# A nanobody against prefoldin subunit 2

The target is prefoldin subunit 2 from diatoms (Bacillariophyta): MATTAVPQAVAQKYRELTQDCQQLMSKIAELETDRNEHKLVEETLEPLDPDRRAFRLVGGVLVERTVKEVLPSVRTNRENMEKVIGNLTERLNTKQKETAEFRKKHNLVEGKDPRT

The starting nanobody: QVQLQESGGGLVQAGGSLRLTCALSERISSNLVLGWFRQPPGKEREFVASLIIRNNRTHYTDSVKGRFTISRDNAENTLYLQMNSLKTEDTAVYYCAAFDFRRAVALLILAYWGQGTQVTVSS

Here is the predicted structure of the unmutated complex.
Amino acid sequence: MATTAVPQAVAQKYRELTQDCQQLMSKIAELETDRNEHKLVEETLEPLDPDRRAFRLVGGVLVERTVKEVLPSVRTNRENMEKVIGNLTERLNTKQKETAEFRKKHNLVEGKDPRT
Amino acid sequence: QVQLQESGGGLVQAGGSLRLTCALSERISSNLVLGWFRQPPGKEREFVASLIIRNNRTHYTDSVKGRFTISRDNAENTLYLQMNSLKTEDTAVYYCAAFDFRRAVALLILAYWGQGTQVTVSS
């Protein structure tokens, strides 16, 4: 039985699709970690007196603020991260479907070099 | 809770030196940012210096650069402020502080303060 090589263009496209999925998964994981830290800080600050001191580190300088000054920005940043995570998750789902369809169309085996 | 206690303040002539000491009740962990603040007579508390433990970087307000040095001793759980070439404008109550740094948020939530030590620089 003659071994049929996968065209180089097909092999390259498949690598691109799988790399795109991995990049999306990695970015989502990073943002989820940052979002979770923001949520924890938000939960810590919410019951505190609005005039209680909270500090920002800006270029090494400790800038004195209050809970009421910082809580809105922490909340907004967490909410924005949740939106970005949602968008990236949708893009990942779409890319995963595209990758699966491409694999089936070209009789590719998941995780192997197409030319083996 | 972290307890902080300053010492080493006093009266000194302009041009002189003092070394402030801040004893911490708990180990200096890598998540901390340590700092010195001061409150001059009749003025608001202001930033003097910081030490970021994770990367050992220091920062100073412009008026003290080259004259003050922040440092620490992990074995003794101690923060220092070496103050050289003192000026009358350095007269203040000096406070040490410890902050738990949340890097992703760029926010320090749990500030623990000492009671302060008076530094008076006479002309």

The target site has two parts. Its strands carry hydrophobic Phe55, Leu57 and Leu62 alongside charged Arg53, Arg56 and Glu64. Its helices offer acidic Asp34 and Glu37 and nonpolar Leu40, Val41, Leu45, Val70 and Val74.

All structures and outcomes here come from computation, with no assay behind them. Numbering is sequential along each chain and follows no antibody scheme. Each design is made from, and compared with, the best nanobody so far, called the parent.

## 1. F99M

Binder Phe99, in CDR3, rests on target Phe55 and Leu62. Here F99M keeps predicted binding steady, and the parent stays. Methionine reaches both partners, suggesting that a flexible hydrophobic chain can stand in for the ring.

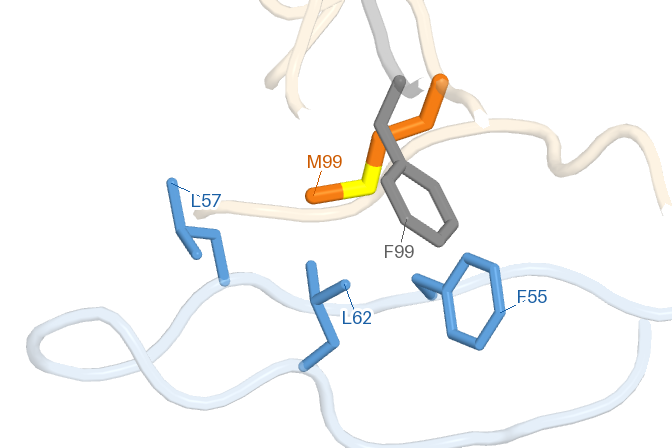
F99M beside target Phe55, Leu57 and Leu62, with the old side chain gray, the new one orange and target residues blue. Here and below, any dashes link polar atoms that lie close in one sampled model; the description keeps to bonds found in a majority of the models.

## 2. V33L and L107P

Binder Val33, in CDR1, touches target Leu62, and Leu107, in CDR3, touches target Val70. When introduced together, V33L and L107P impair predicted binding. No reliable pose emerges. Proline may distort the loop's backbone, but either swap could be responsible.

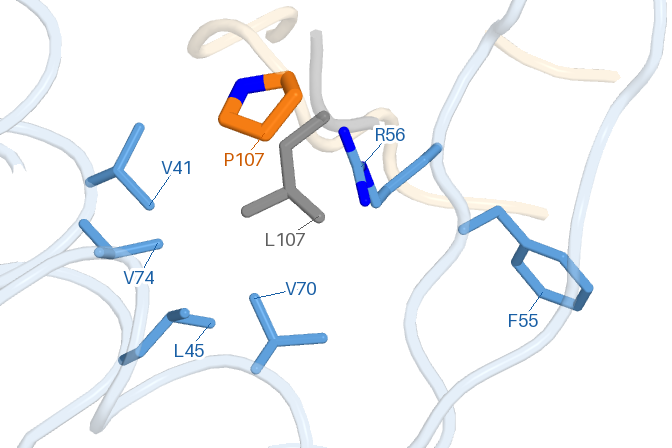
L107P among target Val41, Leu45 and Val70.

## 3. S50A and I109W

Binder Ser50, in CDR2, hydrogen-bonds to the backbone of target Gly60 and meets Leu62, while CDR3's Ile109 grazes target Leu45 and Arg53. Per the model, S50A with I109W probably lowers affinity. The new contacts are uncertain, and either the lost hydroxyl or the bulky indole could matter.

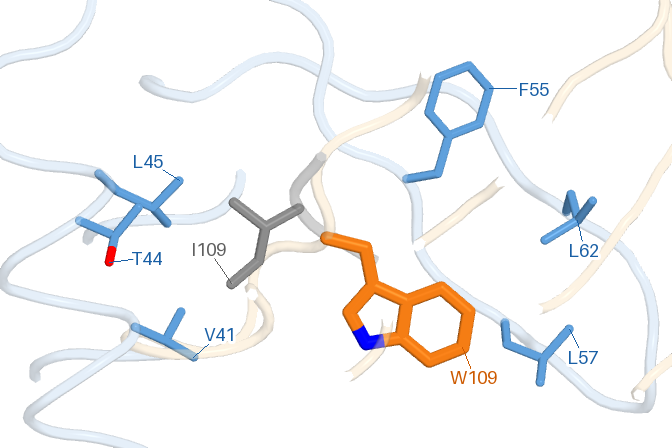
I109W laid onto the parent's pose, near target Val41, Thr44 and Leu45.

## 4. S50G and A104P

These swaps remove the binder hydroxyl that bonds to target Gly60 and replace CDR3's Ala104, which lies against target Asp34 and Glu37. As modelled, the pair is a loss for binding. The complex is poorly defined, perhaps because glycine loosens one segment or proline constrains the other.

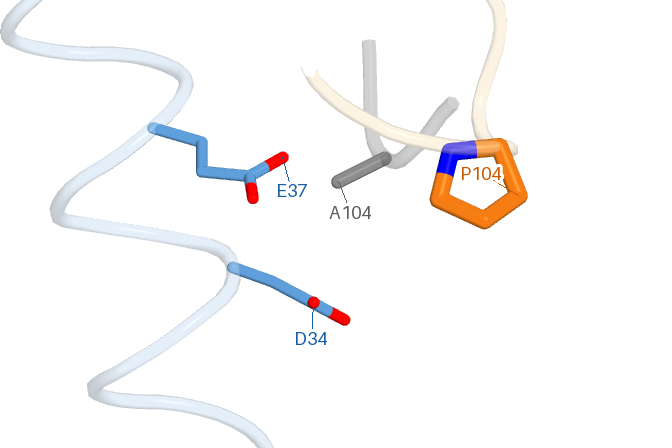
A104P laid onto the parent's pose, beside target Asp34 and Glu37.

## 5. F99W and L107W

Tryptophan replaces both binder Phe99, on target Phe55 and Leu62, and binder Leu107, on target Val70. If these swaps go ahead, the parent is predicted to be the better binder. No dependable pose results. Both positions stay hydrophobic, so excess bulk at one or both is a plausible cause.

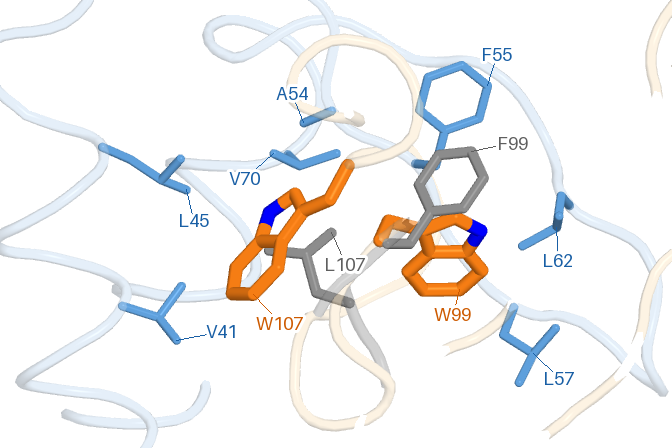
F99W and L107W laid onto the parent's pose, with target Phe55, Leu62 and Val70.

## 6. I109L

Binder Ile109 only brushes target Leu45 and Arg53. Here I109L leaves predicted binding about level, and the parent is kept. Leucine makes no consistent target contact, so this side chain seems to contribute little in this parent.

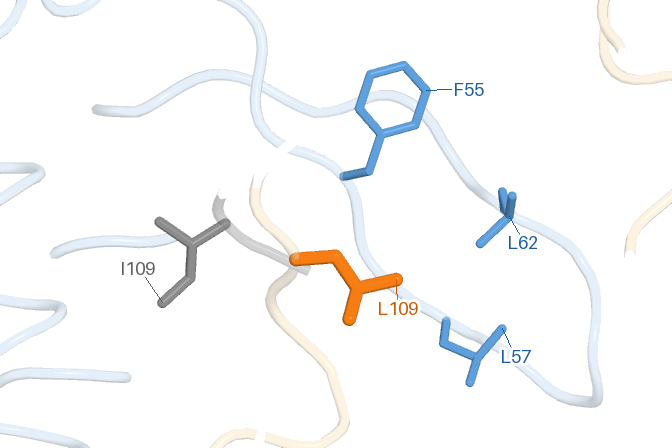
I109L with the parent laid onto the new pose, showing target Phe55, Leu57 and Leu62.

## 7. V105S

Binder Val105, in CDR3, nestles against target His38, Val41 and Val74. When introduced into this binder, V105S has no clear effect on predicted binding and is not retained. Serine merely skims target Val41. The lost packing would suggest a penalty, so the contacts do not explain this result.

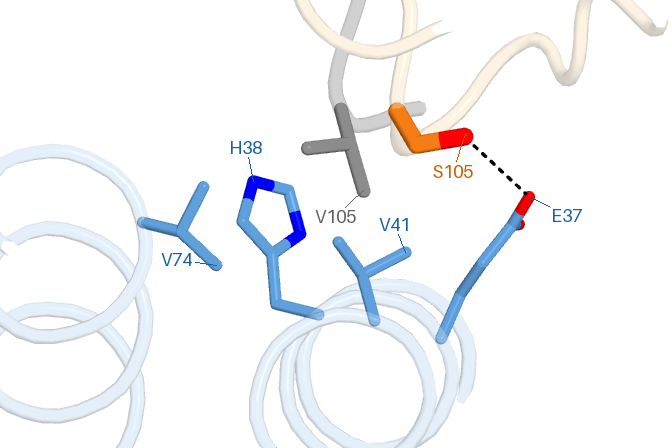
V105S with target Glu37, His38, Val41 and Val74.

## 8. F99R

Arginine replaces the binder ring that sits on target Phe55 and Leu62. Per the model, F99R probably lowers affinity for the target. The binder cannot be placed with confidence. Burying a charge against two nonpolar side chains is the likely cost.

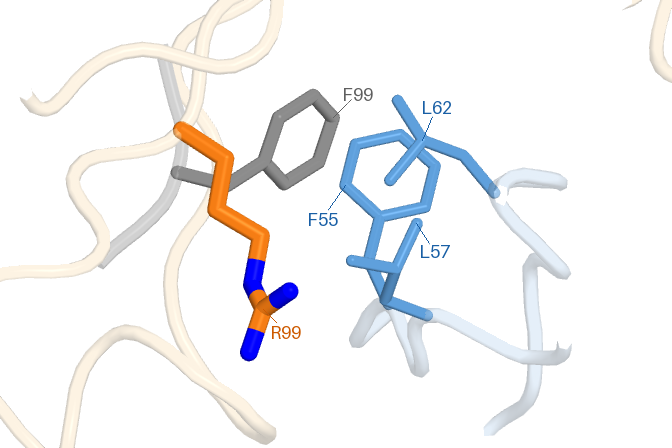
F99R beside target Phe55, Leu57 and Leu62.

## 9. F99W

Binder Phe99, against target Phe55 and Leu62, now becomes tryptophan with no accompanying swap. As computed, F99W is a loss for binding, and its pose is unresolved. Since phenylalanine and methionine both fit, the indole is probably too large. This swap could suffice to explain design 5.

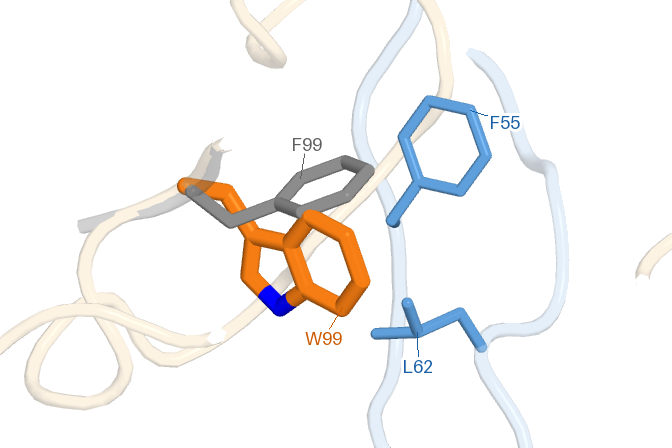
F99W laid onto the parent's pose, against target Phe55 and Leu62.

## 10. F101I and L107R

In CDR3, Phe101 covers target Leu57 and Leu107 meets target Val70. If F101I and L107R go ahead, the parent is expected to remain the stronger binder. The new contacts cannot be trusted. Losing the ring or bringing a charge to a nonpolar surface could each be to blame.

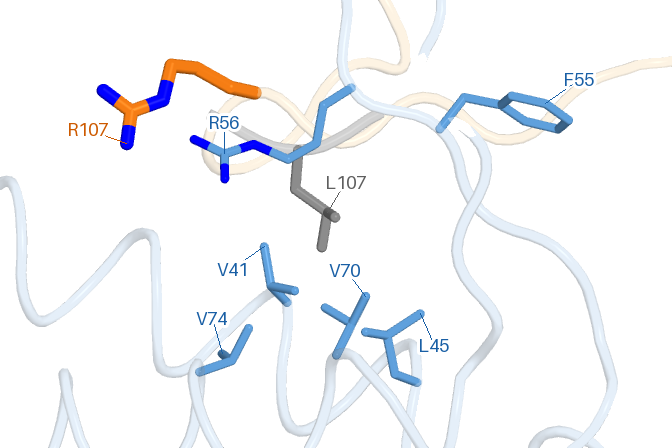
L107R among target Leu45, Arg56 and Val70.

## 11. F101K and L108M

Binder Phe101 touches target Leu57. Leu108, also in CDR3, shares a backbone hydrogen bond with target Phe55 and leans on target Phe55, Arg56 and Leu62. Here F101K with L108M lowers predicted binding and leaves no convincing pose. Lysine may suit target Leu57 poorly, though methionine's share is unknown.

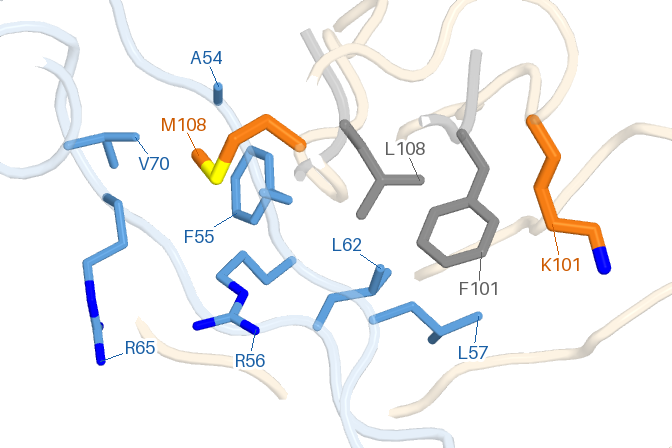
F101K and L108M with target Phe55, Arg56, Leu57 and Leu62.

## 12. A104K and L108A

Binder Ala104 faces target Asp34 and Glu37, while binder Leu108 contacts target Phe55, Arg56 and Leu62. When introduced together, A104K and L108A improve predicted binding, and this design becomes the parent.

Lys104 lies against the same acidic pair, though without a modelled salt bridge. Ala108 gives up the side-chain packing but keeps the backbone bond to target Phe55. Binder Phe101 now reaches target Arg56, and binder Ile109 reaches target Thr44. Complementary charge may help, or the smaller residue may let the loop settle, but neither swap is isolated.

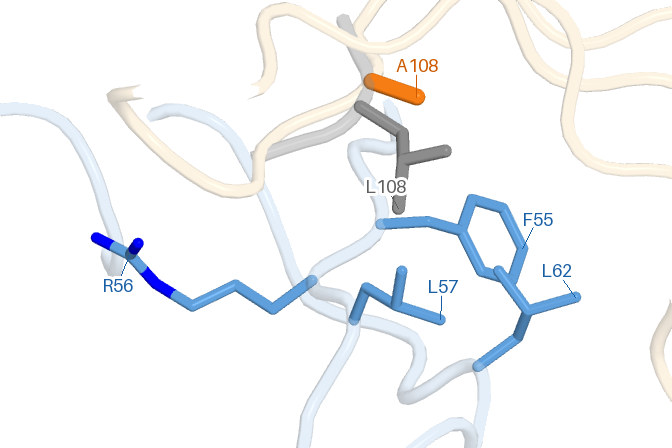
L108A beside target Phe55, Arg56, Leu57 and Leu62.

## 13. F99M and A111D

Binder Phe99 touches target Phe55 and Leu62, and CDR3's Ala111 touches the same Phe55. Per the model, F99M with A111D probably boosts affinity, and both swaps are carried forward.

Both new residues keep those contacts, and Asp111 adds a salt bridge to target Arg53. Binder Ile109 gains a backbone hydrogen bond to target Arg52, while binder Arg45 loses its salt bridge to target Glu64. Because F99M alone is neutral in design 1, aspartate is the likelier contributor, although the parents differ.

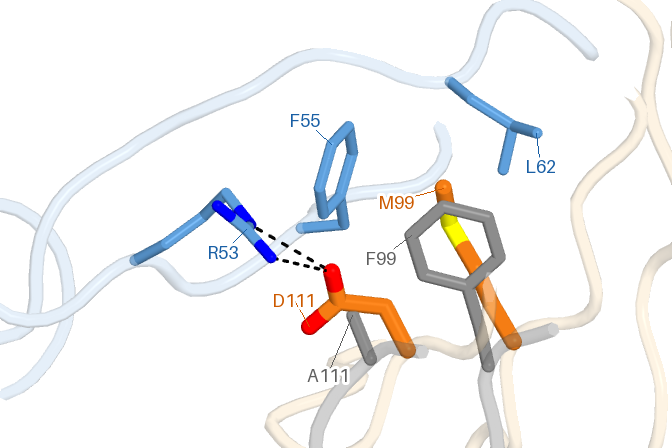
F99M and A111D with target Arg53, Phe55 and Leu62.

## 14. S50T

Binder Ser50 bonds to the backbone of target Gly60 and touches target Leu62. As modelled, S50T is a non-event for binding, so serine stays. Threonine keeps the hydrogen bond but loses the packing, which suggests that the latter is dispensable.

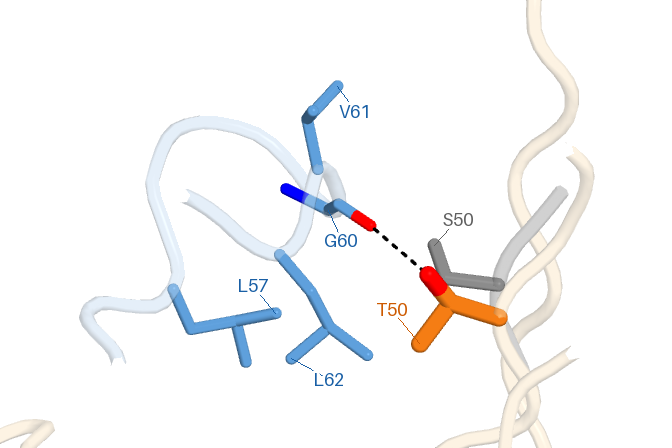
S50T near target Gly60, Val61 and Leu62.

## 15. G35W and K104H

Binder Gly35, in CDR1, scarcely reaches target Leu62, and binder Lys104 lies along target Asp34 and Glu37. If G35W and K104H go ahead, the parent is predicted to be much the better binder. No credible pose remains. Tryptophan may not fit in glycine's space, and histidine gives up most of the positive charge.

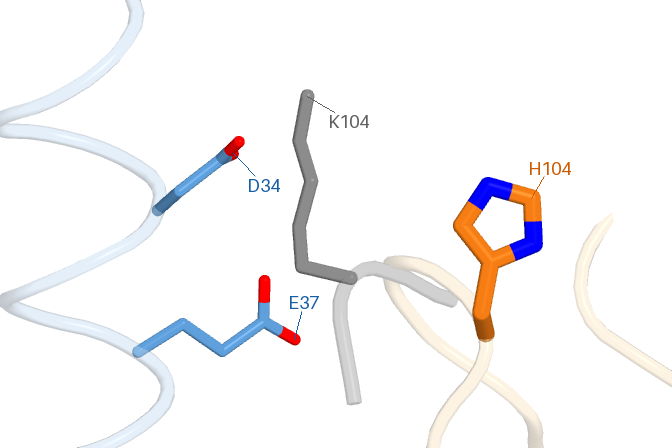
K104H laid onto the parent's pose, beside target Asp34 and Glu37.

## 16. S50V and L107P

Binder Ser50 engages target Gly60 and Leu62, and binder Leu107 now touches target Leu45 as well as Val70. Here S50V with L107P sharply lowers predicted binding, leaving the contacts undetermined. Valine lacks the hydroxyl, and proline may bend CDR3 unfavorably. As in design 2, proline's own effect cannot be separated.

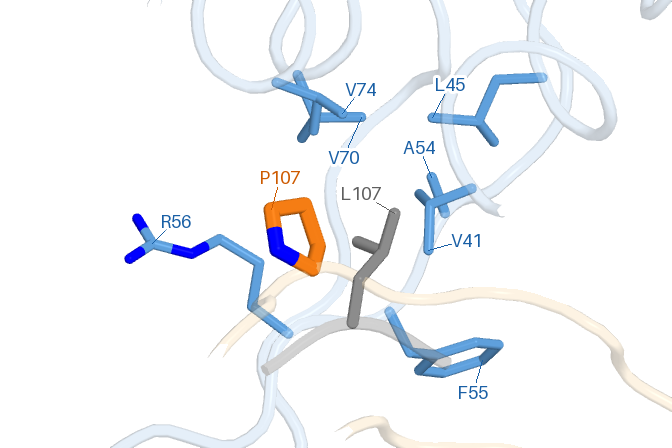
L107P with target Leu45, Phe55 and Val70.

## 17. R102F

Binder Arg102, in CDR3, lies against target Glu37 and Val41. When introduced into this binder, R102F greatly improves predicted binding and gives the new parent.

Phe102 keeps both partners and adds target Leu40. Binder Lys104 gains contact with target Thr33 and a backbone hydrogen bond to Glu37, and binder Ile109 meets target Ala54. Meanwhile, binder Val33 and Ile52 lose target Leu57, and binder Ser50 loses target Leu62. The ring probably covers the helix's nonpolar patch better than arginine does, outweighing these losses.

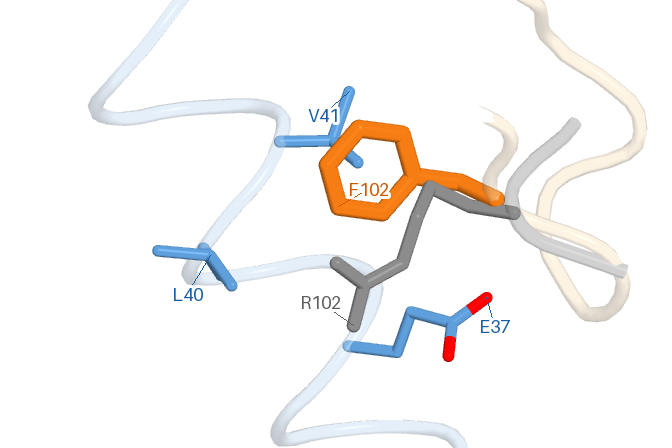
R102F against target Glu37, Leu40 and Val41.

## 18. A108L and L110I

Binder Ala108 pairs its backbone with target Phe55, and CDR3's Leu110 rests on target Thr44. Per the model, A108L with L110I lowers affinity steeply, and the pose becomes unreliable. Restored bulk at 108 may crowd the loop, consistent with design 12, but branching near the backbone at 110 could also contribute.

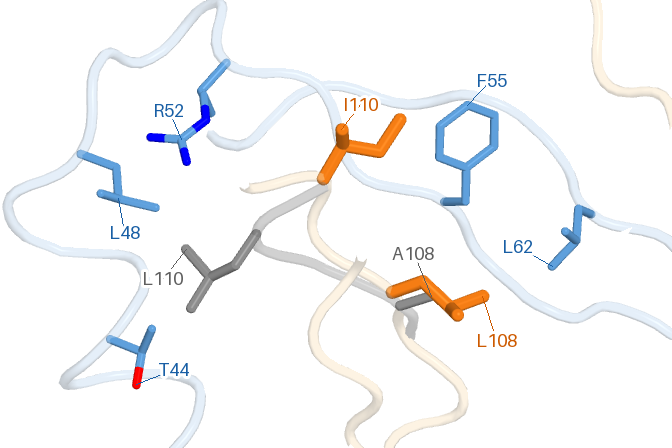
A108L and L110I with target Thr44, Phe55 and Leu62.

## The resulting nanobody

Design 17 is the best overall, with far stronger predicted binding than the start. It carries F99M, R102F, A104K, L108A and A111D, all in CDR3.

Its sequence: QVQLQESGGGLVQAGGSLRLTCALSERISSNLVLGWFRQPPGKEREFVASLIIRNNRTHYTDSVKGRFTISRDNAENTLYLQMNSLKTEDTAVYYCAAMDFFRKVALAILDYWGQGTQVTVSS

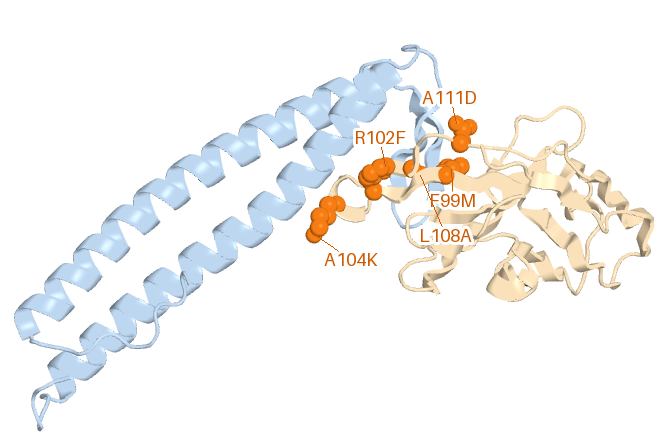
The whole final complex, with the target pale blue, the binder pale orange and side chains that differ from the start as orange spheres.

## What this target wants

On the strands, the predictions favor hydrophobic cover. Binder Val33, Phe37, Phe47, Met99 and Trp113 surround target Phe55 and Leu62, and binder Phe101 covers target Leu57. Binder position 99 accepts phenylalanine or methionine. Binder Ala106 and Ala108 pair their backbones with target Leu57 and Phe55, and a small side chain suffices at 108.

On the helices, the clearest predicted gain comes from phenylalanine at binder position 102, over target Leu40 and Val41. Matching charges also appear favorable, with binder Lys104 near target Asp34 and Glu37 and, back on the strands, binder Asp111 against target Arg53, though each arrives with a second swap.

The predictions disfavor arginine and tryptophan at binder position 99. Paired swaps argue more tentatively against proline at 104 or 107, tryptophan at 35 or 109, restored bulk at 108, and loss of the hydroxyl at 50 or the ring at 101.